Biochemist: The target is a glutamine amidotransferase from Desulfovibrio, possibly just one domain: MLPNTGESCPEAQSMGVNALVLSGGDDIGATPLRDASEIVLLRWTASRDLPVLGVCRGLQMLQHYFGGGLDRLDPERHVRARHPLGWMDRKKEMERREINSYHQLGLLPDTLVPELETLALCPEDGSVKVLRARHLPWLGIIWHPEREAVPHPEDLKLFRRHSVLRRAPEVAPAAA

The starting nanobody is: EVQLVESGGGLVQAGGSLRLSCVASGINIAGRFMAWYRQPPGNERDWVATILRDVTDYADSVKGRFTVSRDNAKNTLYLQMNSLEPEDTATYYCWDRRANIWGQGTLVTVSS

Structural biologist: Every structure and outcome here is computed, with nothing measured at the bench.

Biochemist: Numbering sequentially along each chain, the first step changes the binder's valine 55 to isoleucine and aspartate 57 to valine, both in CDR2. What happens?

Structural biologist: Val55 rests against target Met88. Asp57 forms a salt bridge with target Arg96, touches Pro123 and sits near the like-charged Glu93. The pair comes out behind in the prediction, with no reliable pose. Valine may offer too little to replace the salt bridge, but either substitution could be responsible.

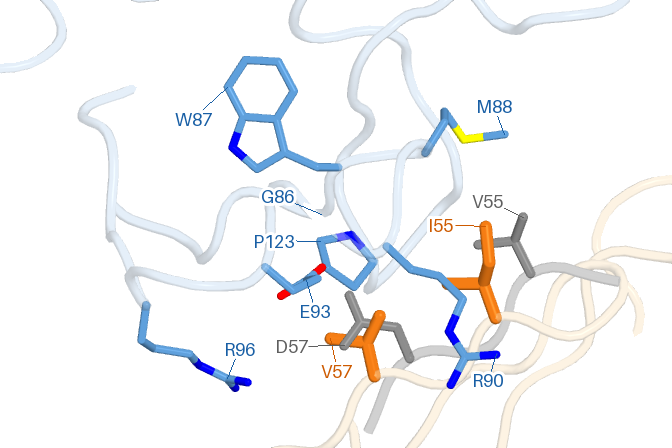
Valine 55 to isoleucine and aspartate 57 to valine near target Met88, Glu93 and Arg96, with old side chains gray, new ones orange and target residues blue. Dashes in these pictures mark polar contacts in a single prediction; the description keeps to bonds found in a majority of the models.

Biochemist: What about tyrosine 58 to leucine with arginine 97 to tyrosine?

Structural biologist: The backbone of binder Tyr58 hydrogen-bonds to target Arg96, while Arg97, in CDR3, leans on target Leu108. Predicted affinity falls sharply, and the binder's placement becomes uncertain. Leucine keeps the same backbone, so I suspect the rigid ring replacing the flexible arginine.

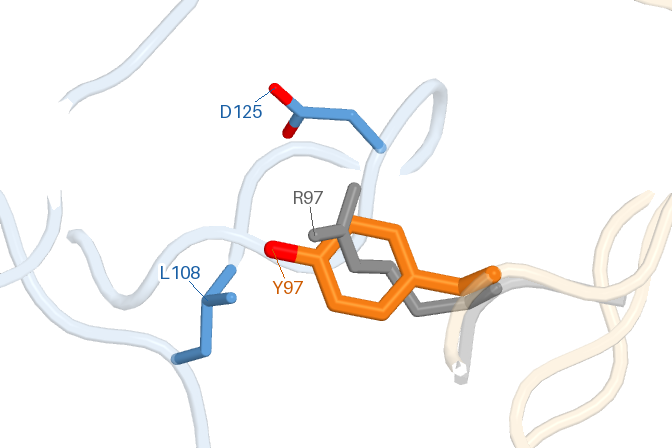
Arginine 97 to tyrosine, overlaid on the earlier pose, near target Leu108 and Asp125.

Biochemist: And leucine 52 to valine with tryptophan 95 to arginine?

Structural biologist: In the binder, CDR2's Leu52 meets target Met88, and CDR3's Trp95 lies against target Asp125. This is predicted to be very damaging, and no dependable pose emerges. Arginine might pair with an aspartate in principle, but losing a broad ring while shortening residue 52 probably costs too much packing.

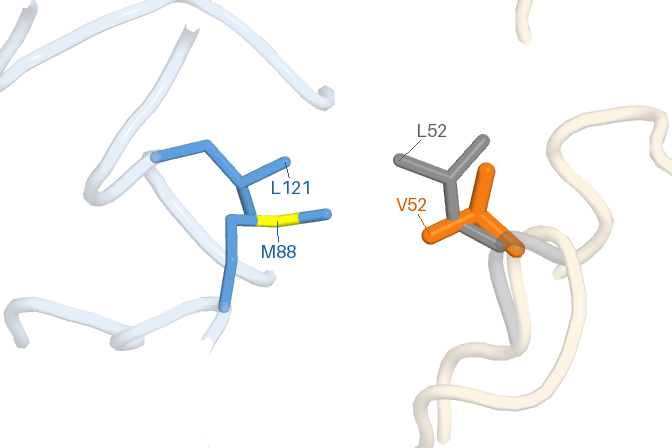
Leucine 52 to valine, overlaid on the earlier pose, near target Met88 and Leu121.

Biochemist: Next is phenylalanine 33 to glycine with aspartate 57 to asparagine.

Structural biologist: Binder Phe33, in CDR1, covers target Leu121, Asp125 and Gly126, and Asp57 pairs with target Arg96. The modelled interaction gets much weaker, without a settled pose. Glycine removes the entire ring, plausibly leaving a hole, though the lost charge could contribute.

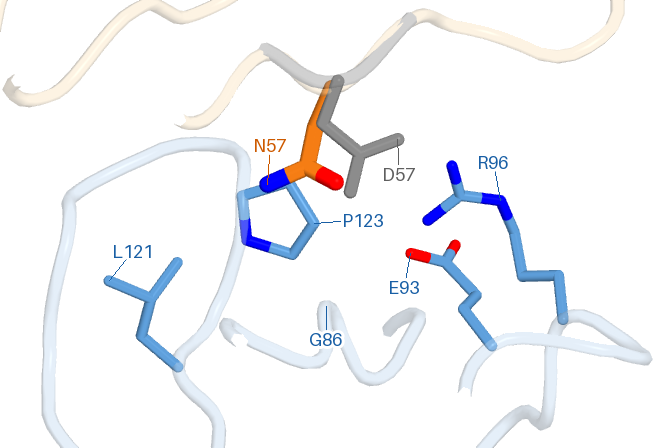
Aspartate 57 to asparagine, overlaid on the earlier pose, near target Glu93, Arg96 and Pro123.

Biochemist: How does aspartate 54 to asparagine fare with arginine 97 to isoleucine?

Structural biologist: Binder Asp54, in CDR2, has no consistent contact, whereas Arg97 touches target Leu108. The variant comes out far behind in the prediction and cannot be placed reliably. Isoleucine looks like a natural partner for leucine, but arginine's reach, or its charge near this acidic surface, may matter more.

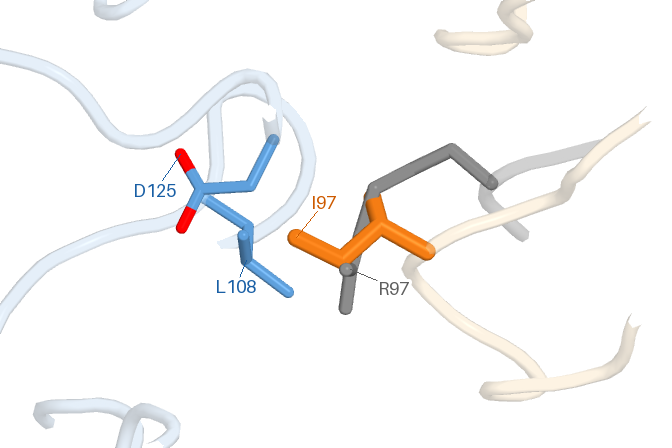
Arginine 97 to isoleucine near target Leu108 and Asp125.

Biochemist: Then threonine 50 to leucine with arginine 97 to aspartate?

Structural biologist: Binder Thr50, in CDR2, hydrogen-bonds to the backbone of target Pro123, and Arg97 contacts Leu108. The combination is predicted to be strongly deleterious, leaving the pose unresolved. Leucine may crowd the proline, and aspartate could be repelled by target Asp110 and Asp125.

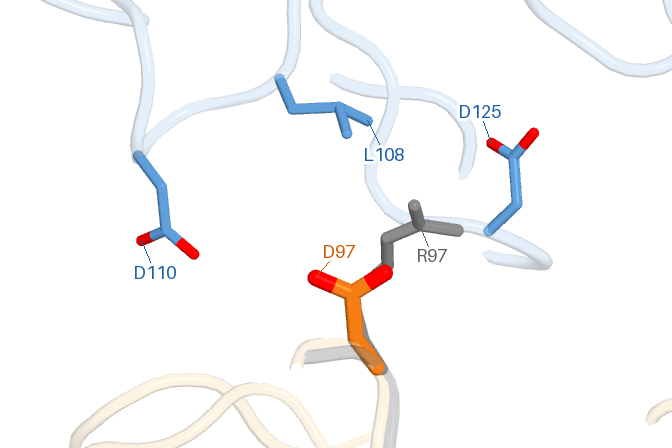
Arginine 97 to aspartate, overlaid on the earlier pose, near target Leu108, Asp110 and Asp125.

Biochemist: What of threonine 50 to alanine with arginine 98 to isoleucine?

Structural biologist: Binder Thr50 has that bond to target Pro123, while CDR3's Arg98 only grazes target Asp110. Predicted affinity falls steeply, with no trustworthy pose. Both a hydroxyl and a positive charge disappear, and this step cannot separate their effects. The starting design remains the current lead.

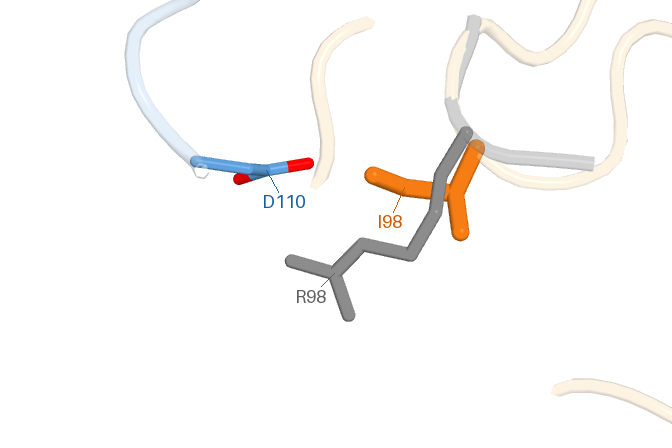
Arginine 98 to isoleucine, overlaid on the earlier pose, near target Asp110.

Biochemist: Now threonine 50 to alanine with leucine 52 to phenylalanine.

Structural biologist: Binder Thr50 bonds to target Pro123, and Leu52 touches only Met88. This pair comes out ahead in the prediction and becomes the current lead. Ala50 just brushes Pro123, but Phe52 spans target Met88, Pro109 and Leu121. Binder Phe33 also gains Pro123, and Arg98 settles against Asp110. Wider nonpolar packing probably outweighs the lost hydrogen bond. That casts suspicion on the previous step's isoleucine, unless Phe52 is compensating for the alanine.

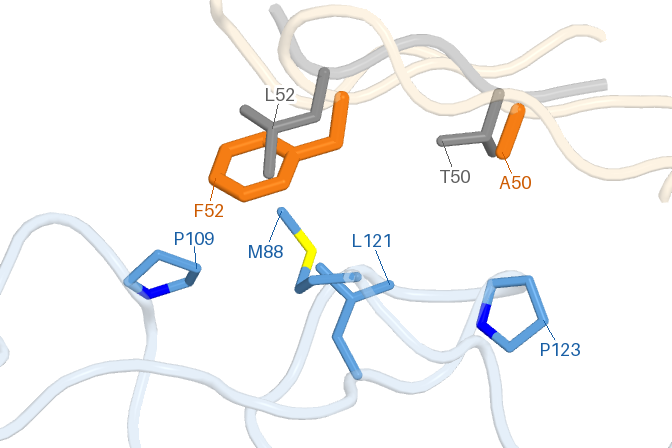
Threonine 50 to alanine and leucine 52 to phenylalanine near target Met88, Pro109, Leu121 and Pro123.

Biochemist: On that background, what do methionine 34 to isoleucine and aspartate 57 to tryptophan do?

Structural biologist: Binder Met34, in CDR1, makes no lasting contact. Asp57 still pairs with target Arg96 and touches Pro123. The modelled interaction gets much stronger, so both substitutions join the current lead. Trp57 lies across target Gly86, Trp87, Met88, Glu93, Leu121 and Pro123, and hydrogen-bonds to Trp87's backbone. Elsewhere, binder Phe33 loses target Glu124, and binder Arg53 approaches the like-charged target Arg134.

The salt bridge is evidently replaceable. A large ring with a hydrogen-bond donor probably fills this site as valine and asparagine could not. Ile34 stays out of contact, though it could help indirectly.

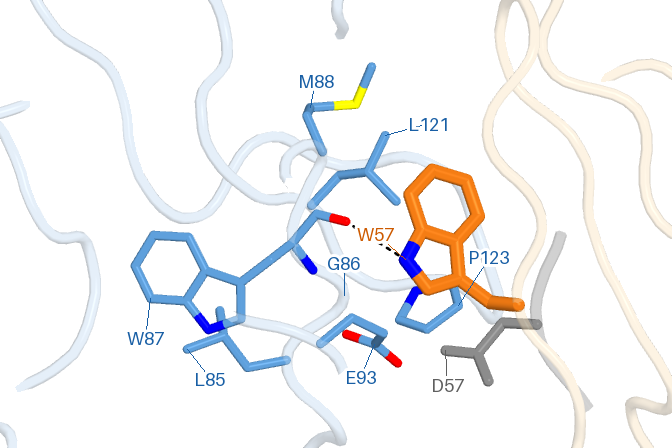
Aspartate 57 to tryptophan near target Gly86, Trp87, Met88, Glu93, Leu121 and Pro123.

Biochemist: And phenylalanine 52 to alanine with valine 55 to glycine?

Structural biologist: Both binder residues touch target Met88, with Phe52 also reaching Pro109 and Leu121. Predicted affinity falls. Neither small replacement holds a contact, so this nonpolar patch is probably left uncovered. Binder Arg53 leaves target Arg134, but any relief is insufficient.

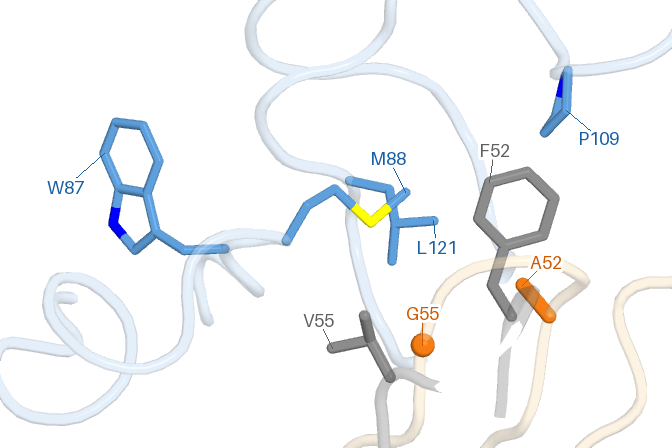
Phenylalanine 52 to alanine and valine 55 to glycine near target Met88, Pro109 and Leu121.

Biochemist: What about phenylalanine 52 to leucine with tyrosine 58 to aspartate?

Structural biologist: Binder Phe52 covers that same patch, and Tyr58 bonds through its backbone to target Arg96. The pair is predicted to be neutral, and the current lead stays. Leu52 keeps Met88 and Pro109 but loses Leu121, while Asp58 retains the backbone bond, which probably explains the tolerance. Binder Phe33 regains Glu124, Arg97 bonds to Asp125's backbone, and Arg53 leaves Arg134, perhaps offsetting the loss.

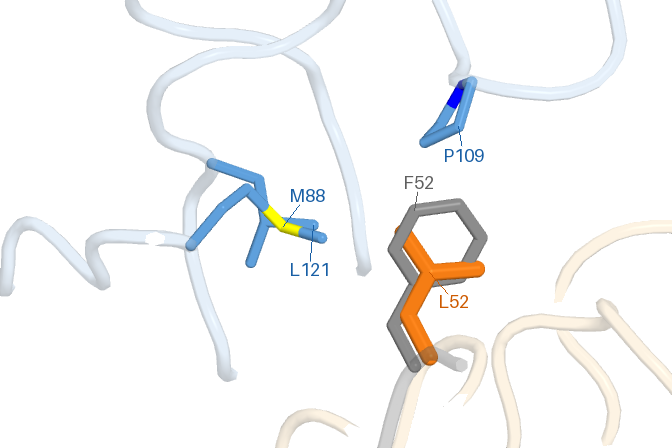
Phenylalanine 52 to leucine near target Met88, Pro109 and Leu121.

Biochemist: Next comes phenylalanine 33 to isoleucine with threonine 56 to tyrosine.

Structural biologist: Binder Phe33 now rests on target Leu121, Pro123, Asp125 and Gly126. Thr56, in CDR2, has no regular partner. The variant comes out far behind in the prediction, with no clear pose. A branched chain may poorly replace the flat ring, although tyrosine could also interfere.

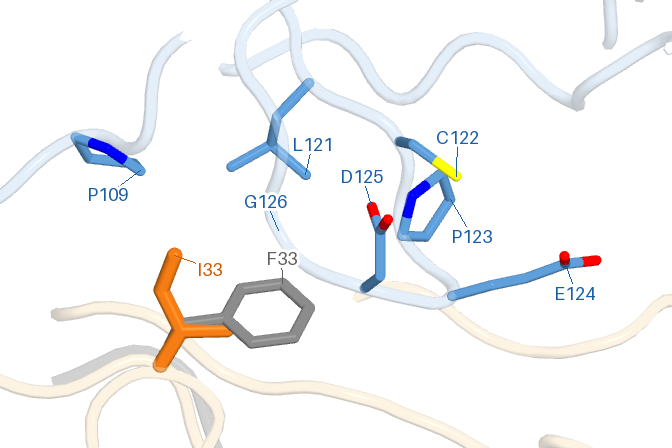
Phenylalanine 33 to isoleucine, overlaid on the earlier pose, near target Leu121, Pro123, Asp125 and Gly126.

Biochemist: And phenylalanine 33 to isoleucine with valine 55 to proline?

Structural biologist: Binder Phe33 spans that stretch of target strand and loop, and Val55 touches target Met88. These are predicted to be highly damaging. Pro55 keeps Met88, but Ile33 reaches only Pro109 and Gly126. Binder Ala50 moves against Pro123 and Arg97 bonds to Asp125's backbone, without rescuing it. The lost ring seems the likelier cause.

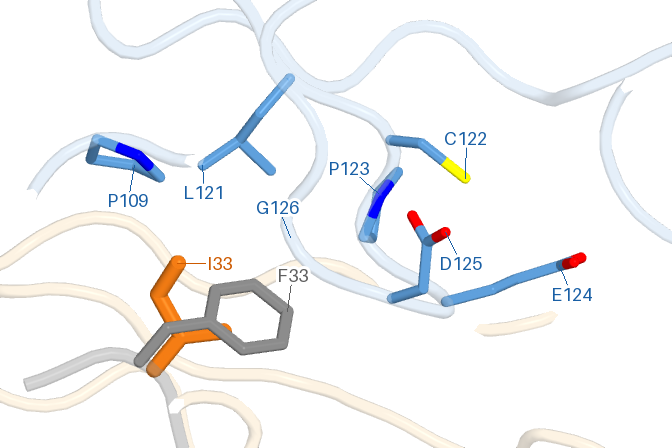
Phenylalanine 33 to isoleucine near target Pro109, Leu121, Pro123 and Gly126.

Biochemist: What if phenylalanine 33 to isoleucine accompanies phenylalanine 52 to leucine?

Structural biologist: The two binder rings share target Leu121, with Phe33 extending toward Asp125 and Phe52 toward Met88. The modelled interaction gets far weaker. Ile33 holds Leu121 and Gly126 but loses Pro123 and Asp125, while Leu52 keeps Met88 and Pro109. Since Leu52 is tolerated alongside Asp58, the evidence points mainly to position 33.

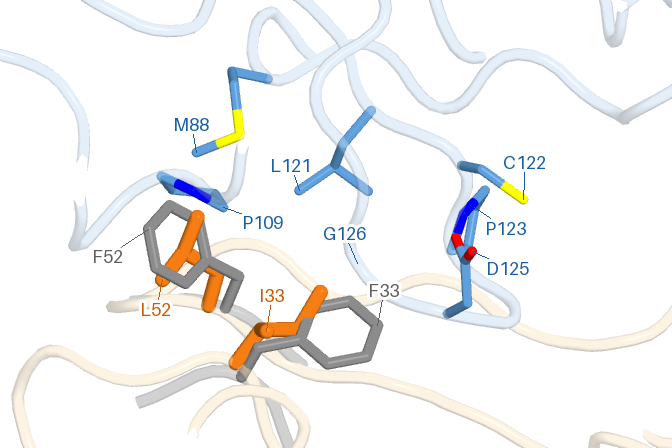
Phenylalanine 33 to isoleucine and phenylalanine 52 to leucine near target Met88, Leu121, Pro123 and Asp125.

Biochemist: How about alanine 50 to leucine with tyrosine 58 to glutamine?

Structural biologist: Binder Ala50 skims target Pro123, and Tyr58 has its backbone bond to Arg96. Predicted affinity falls heavily, and no reliable pose remains. Position 58 accepts aspartate, so leucine crowding Pro123 is the more plausible explanation, consistent with its earlier appearance at 50.

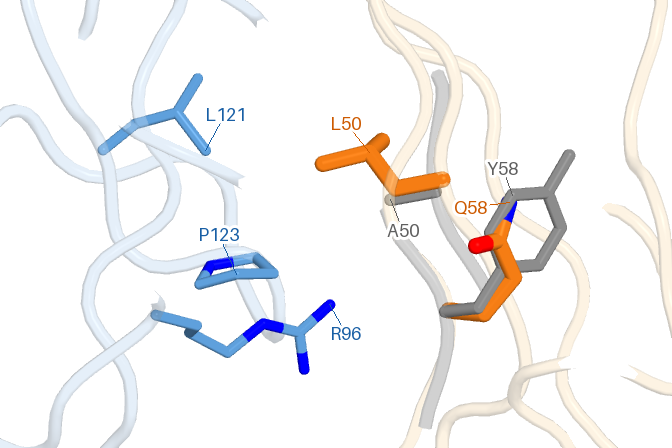
Alanine 50 to leucine and tyrosine 58 to glutamine near target Arg96, Leu121 and Pro123.

Biochemist: Then phenylalanine 52 to leucine with tyrosine 58 to tryptophan?

Structural biologist: Binder Phe52 contacts target Met88, Pro109 and Leu121, and Tyr58 bonds to Arg96. This is predicted to be tolerated, without displacing the current lead. Leu52 again gives up only Leu121, and Trp58 preserves the backbone bond, suggesting side-chain size matters little at 58.

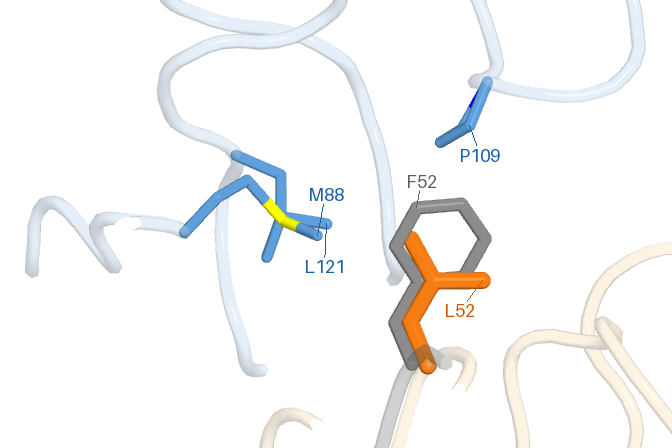
Phenylalanine 52 to leucine near target Met88, Pro109 and Leu121.

Biochemist: And phenylalanine 52 to methionine with tyrosine 58 to arginine?

Structural biologist: Again the binder's Phe52 covers the target's Met88 patch, and Tyr58 holds Arg96. Predicted affinity is essentially unchanged, so neither is kept. Met52 reaches Met88 and Pro109, as leucine does. Arg58 keeps the backbone bond despite sharing Arg96's charge, probably because its side chain takes little part.

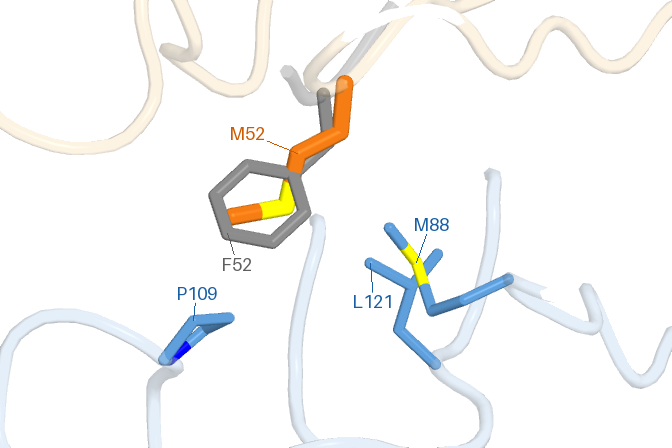
Phenylalanine 52 to methionine near target Met88, Pro109 and Leu121.

Biochemist: What about phenylalanine 33 to valine with alanine 50 to valine?

Structural biologist: Binder Phe33 covers target Leu121, Pro123, Asp125 and Gly126, while Ala50 lightly meets Pro123. The pair is predicted to be severely deleterious. Val33 touches only Pro109, Val50 still merely grazes Pro123, and binder Trp47 loses its bond to that proline's backbone. New contacts from binder Arg97 to Asp125 and Arg98 to Leu108 apparently cannot replace the ring.

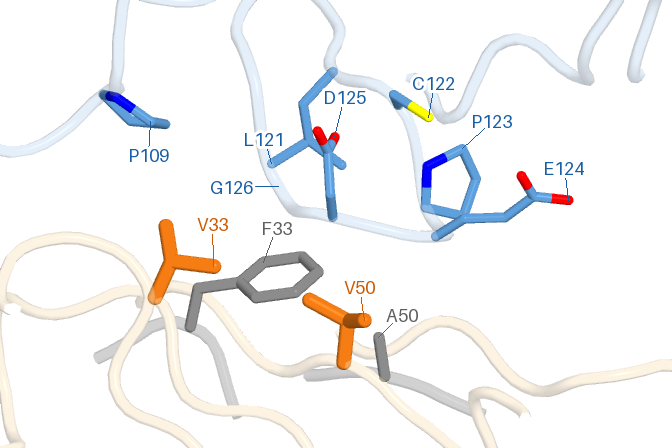
Phenylalanine 33 to valine and alanine 50 to valine near target Pro109, Leu121 and Pro123.

Biochemist: Which design is best overall?

Structural biologist: The one carrying methionine 34 to isoleucine, threonine 50 to alanine, leucine 52 to phenylalanine and aspartate 57 to tryptophan. It comes out far ahead of the start in the prediction, with moderate confidence in its interface: EVQLVESGGGLVQAGGSLRLSCVASGINIAGRFIAWYRQPPGNERDWVAAIFRDVTWYADSVKGRFTVSRDNAKNTLYLQMNSLEPEDTATYYCWDRRANIWGQGTLVTVSS

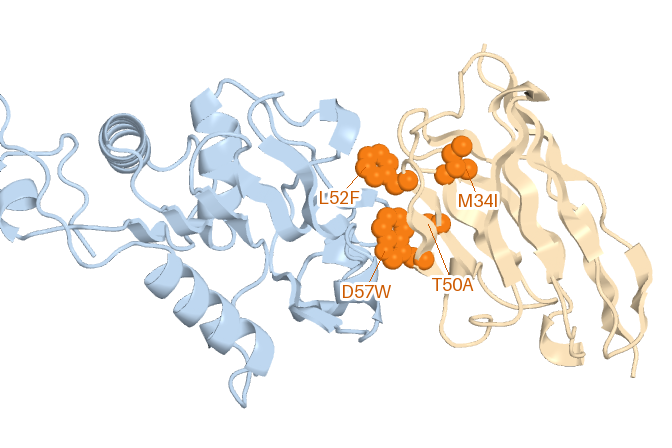
The whole final complex, with the target pale blue, the binder pale orange and side chains differing from the start as orange spheres.

Biochemist: So what does this target want from a binder?

Structural biologist: The predictions favor broad aromatic packing around target Met88, Leu121 and Pro123, from binder Phe33 and Trp57, the latter also bonding to target Trp87's backbone. Position 52 suits a sizable nonpolar residue, whether phenylalanine, leucine or methionine, with Val55 helping to cover Met88. Position 50 does best small, and 58 accepts varied side chains because its backbone makes the contact.

The binder's framework, unaltered throughout, also contributes: Tyr37 bonds to target Arg77 and Glu124, Trp47 holds Pro123, and Asp60 pairs with Arg96. In CDR3, the predictions favor keeping Trp95, Arg97 and Arg98 against target Asp125, Leu108 and Asp110, though they are only ever replaced alongside another substitution. They argue against losing the ring at 33, putting leucine at 50, or shrinking 52 and 55 together.